A glycine set within a helix, with no side chain to cover the backbone, was the most distinctive residue of this site. It belonged to the target, a putative tellurium resistance protein TerB from Deinococcus.

Target sequence: MGFFNKLRQLAEDGTKMAQDGYARFNNAAFADATMAACALIGAADGQIDSQERSRTAQFITSSDKLRTFDVSKLREKYERYCDVISRDFDFGKIELMQVIGKVRKPEEARAVVQLAVVIANADGDFDAREQAVMREVIHALGLSPAEFGL

Starting minibinder, 68 residues: MSPKARKLIRKIAEKAEKVEELAPELKKAIKRGDKKEIPELLSQIQIYLMIINVLFEKLDKALEEEAQ

Predicted structure:
């Protein structure tokens, strides 16, 4: 009873703190890196499932967690990166990793990982292929997977 | 309660255990003044809290559907 209410309040407060922090990183490189990472996680098996793509796009536009951003522009970026992957997975992956690598500040890079995890998989359960993509994204950001328990 | 709602409660509890594991590590890092480890631990805790928040939203929806 009291535990669940305290946990809910902590989760709400922690989410609000994250949202306030992301306002400082509201720049094109951060937005592009986050959306590219979401597309790559969604393509962990080598292709993008259209239903998963649609659910993610809807989450981007309807999520309270992204209200400090221009969510229509975020959705547009996500859809474009999904198209890049769908045209040619191998070249698309290289291009998106280069986009991700433009984020250089560690605090921004950690926020990219944080948002991409939440946006791409709201259940927080990643299979082995998604975890492998996450490790690649983390390396492209100049971070170590170990710091995320990967 | 439905199987869907029970599964969501288990997932919330599972993620809460991860936060509980990280909290003492953060406390130790603060005591040491470990400027590298502190932001890494905060980032991990933040991820789990955001996931828990989403899971609570899903639980609320599942419980509303059961009431119909």
């Amino acid at each position: 009873m009291g535990f669940f209410n305290k946990l809910r309040q902590l989760a709400e407060d922690g989410t609000k703190m994250a949202q306030d922090g992301y306002a400082r990183f509201n720049n094109a490189a951060f937005a592009d890196a986050t959306m590219a990472a979401c597309a790559l996680i969604g393509a962990a098996d080598g292709q993008i499932d259209s239903q998963e793509r649609s659910r993610t796009a809807q989450f981007i536009t309807s999520s309270d967690k992204l209200r400090t951003f221009d969510v229509s522009k975020l959705r547009e970026k996500y859809e474009r990166y999904c198209d890049v992957i769908s045209r040619d997975f191998d070249f698309g992956k290289i291009e998106l990793m280069q986009v991700i690598g433009k984020v250089r500040k560690p605090e921004e890079a950690r926020a990219v990982v944080q948002l991409a995890v939440v946006i791409a998989n709201a259940d927080g359960d990643f299979d082995a292929r998604e975890q492998a993509v996450m490790r690649e994204v983390i390396h492209a950001l100049g971070l170590s997977p170990a710091e995320f328990g990967l | 309660m439905s199987p869907k709602a029970r599964k969501l409660i288990r997932k919330i509890a599972e993620k809460a255990e991860k936060v509980e594991e990280l909290a003492p590590e953060l406390k130790k890092a603060i005591k040491r003044g470990d400027k590298k480890e502190i932001p890494e631990l905060l980032s991990q805790i933040q991820i789990y809290l955001m996931i828990i928040n989403v899971l609570f939203e899903k639980l609320d929806k599942a419980l509303e559907e059961e009431a119909q």

All structures and binding effects here came from computation, and none was measured.

That glycine, G14, lay near target L7, L10, A11 and A18. The binder's second helix ran along these residues and also reached target Q114, F148 and K65, while its first helix met target F4, L7, D123 and D125. Each mutant was built on the incumbent, the best design so far, and compared with it.

Following A16W+I47L, the complex was predicted to be about equally stable. Binder A16, in the first helix, had touched target L7, and tryptophan also reached F3 and L10. In the second helix, L47 kept isoleucine's contacts with target Q114 and F148 and added V117. Salt bridges from binder K11 to target D123 and from K15 to D125 disappeared, perhaps offsetting the extra nonpolar contact. The starting design remained the incumbent.

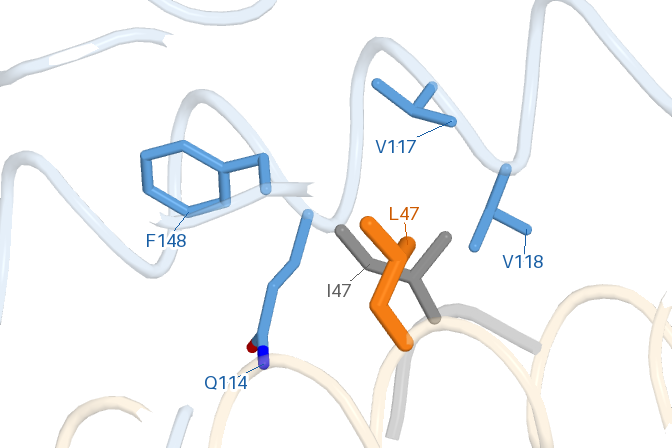
I47L near target Q114, V117, V118 and F148, with the old side chain gray, the new one orange and target residues blue. These views use one predicted model apiece and draw its polar contacts as dashes; the text counts only contacts that most of the models share.

For the I47A+L49F mutant, predicted affinity fell. Alanine at 47 left target F148 and only grazed Q114 and V118, probably leaving space unfilled. Phenylalanine at 49, also in the second helix, lay against target L10 and A11 as leucine had. The same two salt bridges vanished, and neither change was kept.

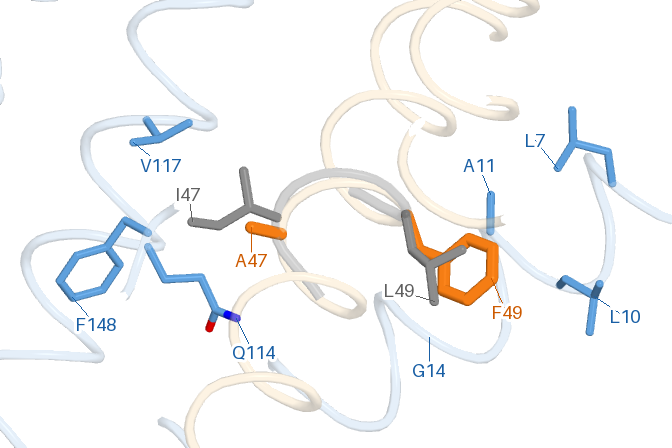
L49F and I47A, with target L10, A11, Q114 and F148.

Next came K15L+L49H, predicted to reduce binding. Leucine in the first helix could not replace the salt bridge from binder K15 to target D125. H49 still met target L10 and A11, but brought a polar ring to a nonpolar surface. Either could have been costly, and both were dropped.

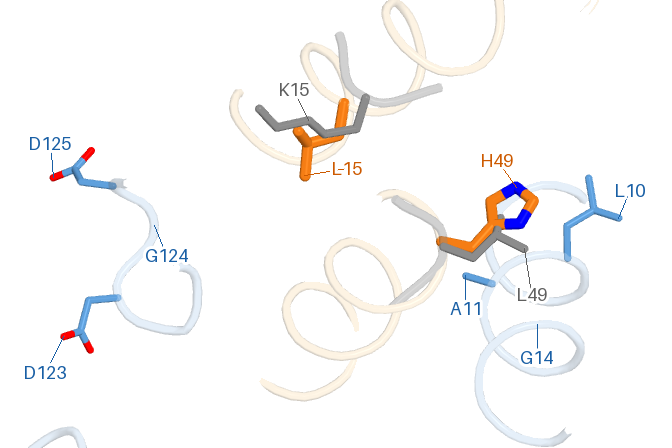
L49H and K15L, with target L10, A11 and D125.

Under E40A+I47M, the modelled interface became stronger. Binder E40, in the second helix, had held a negative charge beside target E147, and alanine kept the contact without the repulsion. Flexible M47 rested against target Q114 and V117, where isoleucine had met Q114 and F148. Charge relief and a better fit were both plausible causes, and this mutant became the incumbent.

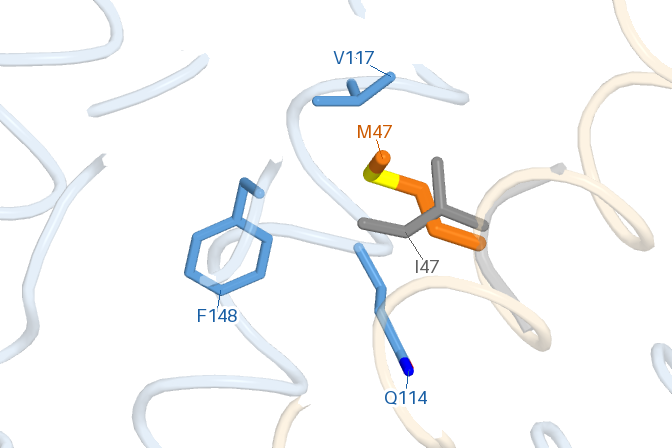
I47M beside target Q114, V117 and F148.

With A13L+E21R in place, predicted binding was stronger than for the incumbent. Both changes were in the first helix. Binder A13 had made no steady contact, whereas leucine reached the rings of target F3 and F4. Position 21 stayed clear of the target, so the new hydrophobic contact was the likelier explanation, though it was not tested alone. Both were carried forward, and binder L49 now also touched target G14.

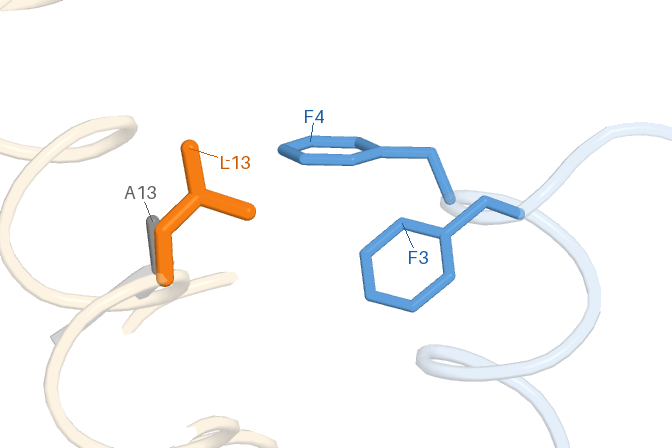
A13L beside target F3 and F4.

Following L49R+E57R+K58R, the complex was predicted to be far less stable. Binder L49 had covered target L10, A11 and G14, E57 had paired with target K65 near D64, and K58 had brushed A122. The mutant could not be placed reliably, so its contacts were unknown. Charge on a nonpolar patch and arginine facing K65 were both possible liabilities. The incumbent stood.

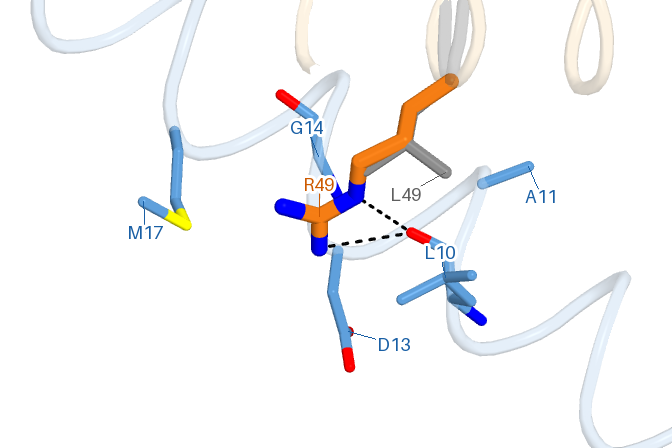
L49R with target L10, A11, D13, G14 and M17.

For the K15H+Q46L+N53D mutant, predicted affinity rose. Binder H15 gave up lysine's salt bridge to target D125 and only skimmed N121, although binder K7 now paired with D125. In the second helix, L46 traded a hydrogen bond to target Q114 for nonpolar contact with G14, M17 and A18. D53 stayed near target A11, T15 and K65, as asparagine had, adding a hydrogen bond to T15 and a salt bridge to K65. Those gains apparently outweighed its closeness to acidic target E12. All three changes entered the incumbent.

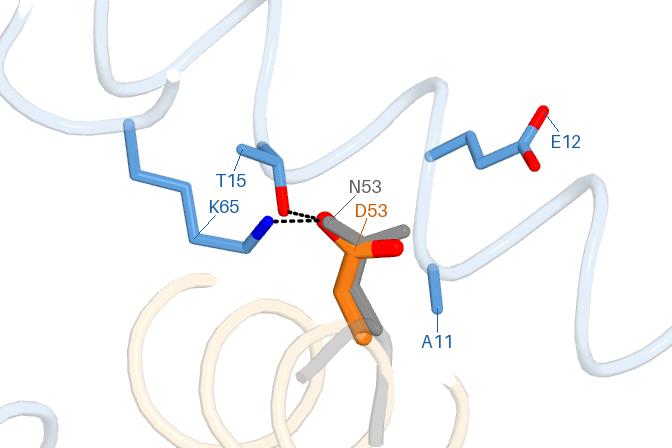
N53D among target A11, E12, T15 and K65.

P3A+P39F+K58Q was examined next, and the prediction was reduced binding. Binder position 3 made no steady contact either way, and F39 lost proline's slight touch on target R110. Late in the second helix, K58 had hydrogen-bonded to the backbone of target A122, whereas glutamine merely leaned on D123. Removing a positive charge near that aspartate may have hurt. None was retained.

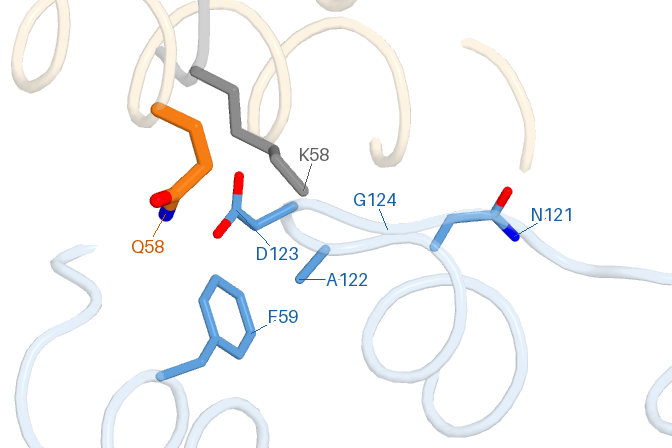
K58Q near target N121, A122, D123 and G124.

Under Y48F+E57D+D60E, the modelled interface became neither stronger nor weaker. Without its hydroxyl, binder residue 48 lost a hydrogen bond to the backbone of target F148. D57 kept the salt bridge to target K65 and added one to R8, while E60 paired with R8 as aspartate had. Gains and losses may have cancelled, and the incumbent was unchanged.

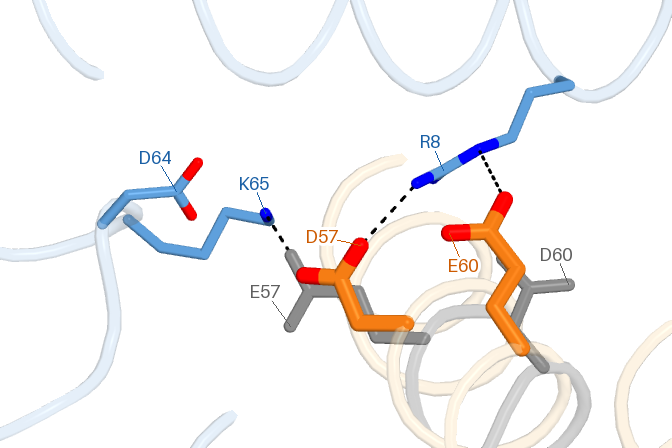
E57D and D60E with target R8, D64 and K65.

With F56W+K58S in place, predicted binding was weaker. Binder W56, in the second helix, met the same target F4, L7 and R8 as phenylalanine, and S58 preserved the backbone bond to target A122. These contacts did not explain the decline, though binder K11 lost its salt bridge to target D125, and A40 and S43 lost contact with E147 and R110. The mutant was set aside.

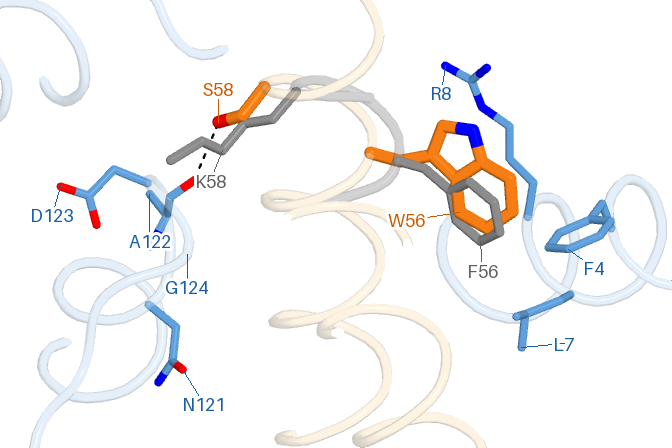
F56W and K58S, with target F4, L7, R8 and A122.

Following L49I+K58H, the complex was predicted to be much less stable. Binder I49 touched target A11 and G14 but missed L10, while H58 still bonded to the backbone of target A122. Binder L46 also lost target M17, and Y48 its bond to F148. Isoleucine branches closer to the backbone than leucine, which may have unsettled the fit. Neither change survived.

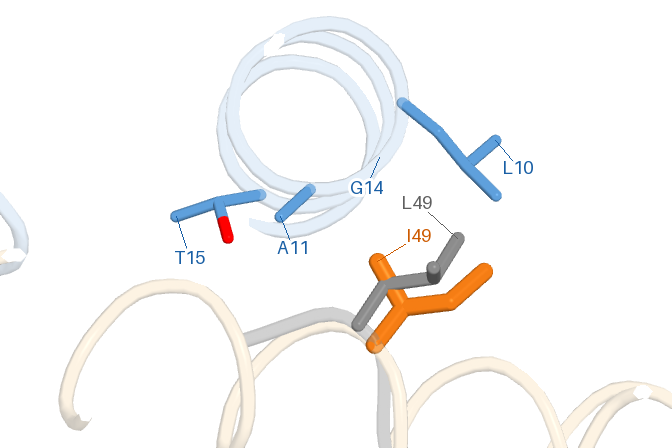
L49I with target L10, A11, G14 and T15.

For the A23S+I30K mutant, predicted affinity stayed about level. Both positions, in the binder's first helix, lacked steady target contact before and after, which probably explained the indifference. The incumbent stayed.

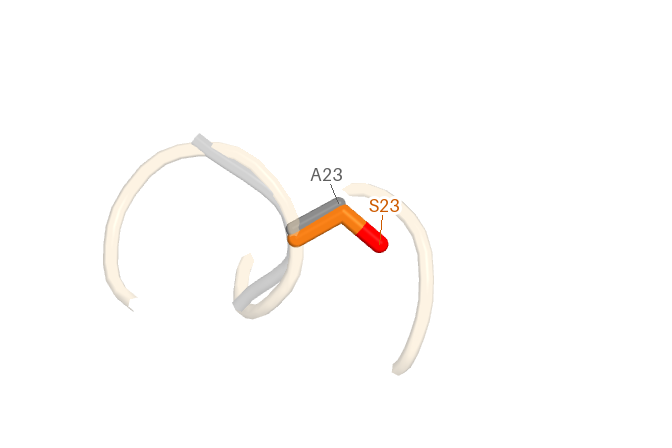
A23S, with no target residue close enough to be drawn.

Then came L46T+F56W, with a prediction of reduced binding. The shorter, more polar binder T46 kept target A18 but no longer covered G14 or M17. W56 again matched phenylalanine's partners, while binder I9 lost target F4. Lost coverage and a bulkier ring were both suspects, and both changes were discarded.

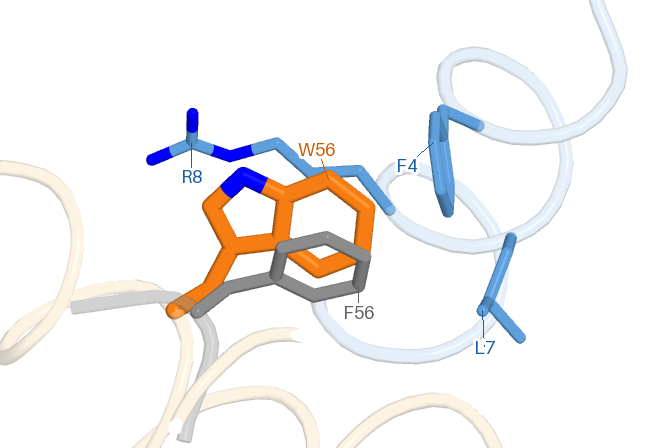
F56W against target F4, L7 and R8.

Under E20K+L49A, the modelled interface became far weaker. Binder E20, in the first helix, had only brushed target F3, and lysine made no steady contact. A49 scarcely reached target L10, A11, G14 and T15. Since position 20 had offered so little, the space vacated by leucine was the more probable cause. The incumbent was kept.

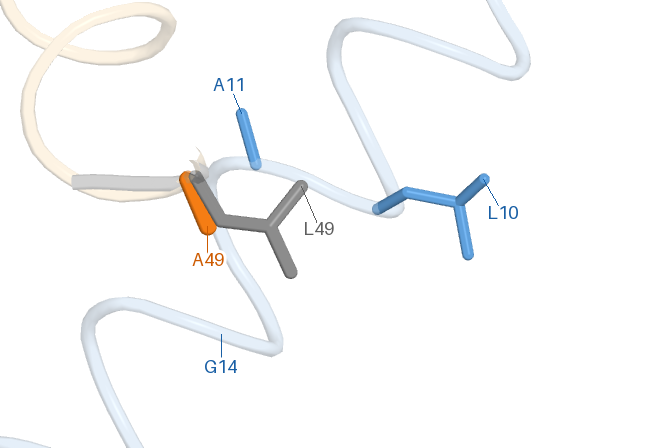
L49A facing target L10, A11 and G14.

With L13F+L49V in place, predicted binding was much weaker than for the incumbent. Binder F13 met target F3 and F4 just as leucine had. V49, like isoleucine, held target A11 and G14 but missed L10, and binder L46, M47 and Y48 all lost contacts. The resemblance suggested that early branching suited this position poorly. Neither change was adopted.

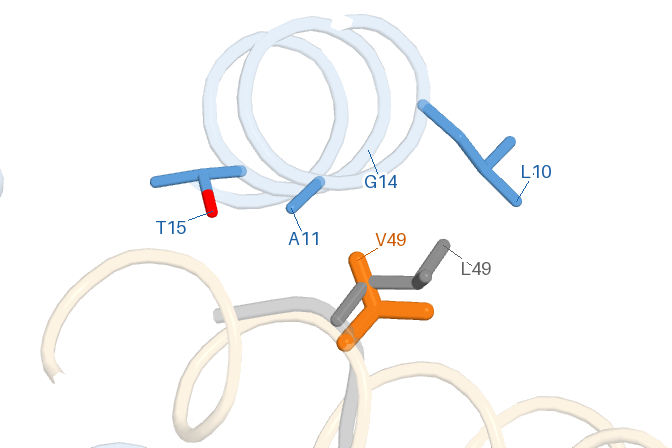
L49V with target L10, A11, G14 and T15.

Following L49T+D53G, the complex was predicted to be far less stable. Binder T49 retained target L10 but lost A11 and G14. G53 only grazed target A11, giving up the hydrogen bond to T15 and the salt bridge to K65. Both residues also favor helices less than those they replaced, so the cost could not be apportioned. Both were dropped.

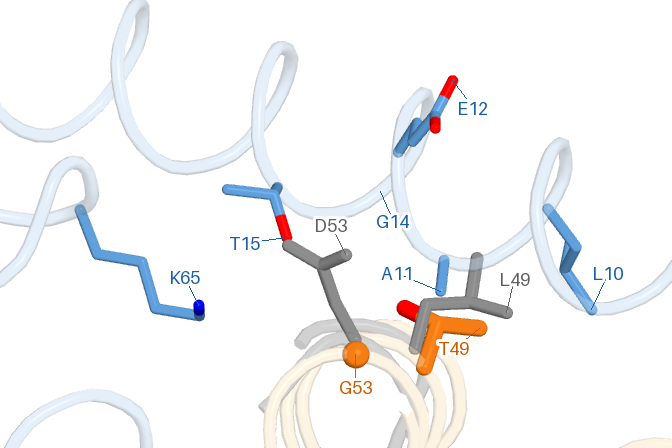
L49T and D53G, with target L10, A11, G14, T15 and K65.

The best design overall was the mutant formed by K15H+Q46L+N53D, which also carried E40A+I47M and A13L+E21R. Its interface was confidently modelled, and its predicted binding was far better than at the start.

Final sequence: MSPKARKLIRKILEHAEKVERLAPELKKAIKRGDKKEIPALLSQILMYLMIIDVLFEKLDKALEEEAQ

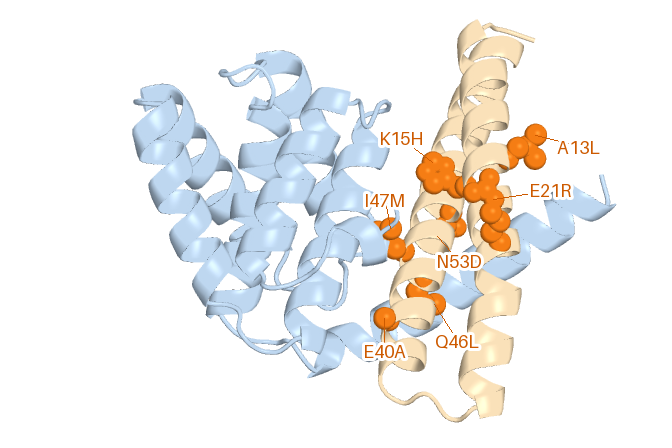
The final complex, with the target pale blue, the binder pale orange and side chains that differ from the start as orange spheres.

The predictions favored a nonpolar face on the binder's second helix, with leucine at 49 over target L10, A11 and G14. Every mutant that replaced it fared worse, whether with a smaller, early-branched, aromatic or charged residue, although each carried other changes too. Around it they favored L46 over target G14, M17 and A18, M47 against Q114, V117 and F148, and, from the first helix, L13 against F3 and F4. Binder M50, I51, I52 and V54 completed this face but were never varied.

At the polar edges, the predictions favored a neutral residue at binder 40 beside target E147, aspartate at 53 for T15 and K65, and lysine at 58 near A122. Acidic residues of either length at 57 and 60 paired with target K65 and R8. Since changes always came in groups, these preferences remained inferences. On that evidence, the things to avoid were shrinking the side chains at 46, 47, 49 or 53, enlarging F56 to tryptophan, replacing K58, and putting charge against the nonpolar patch around the target's helical glycine.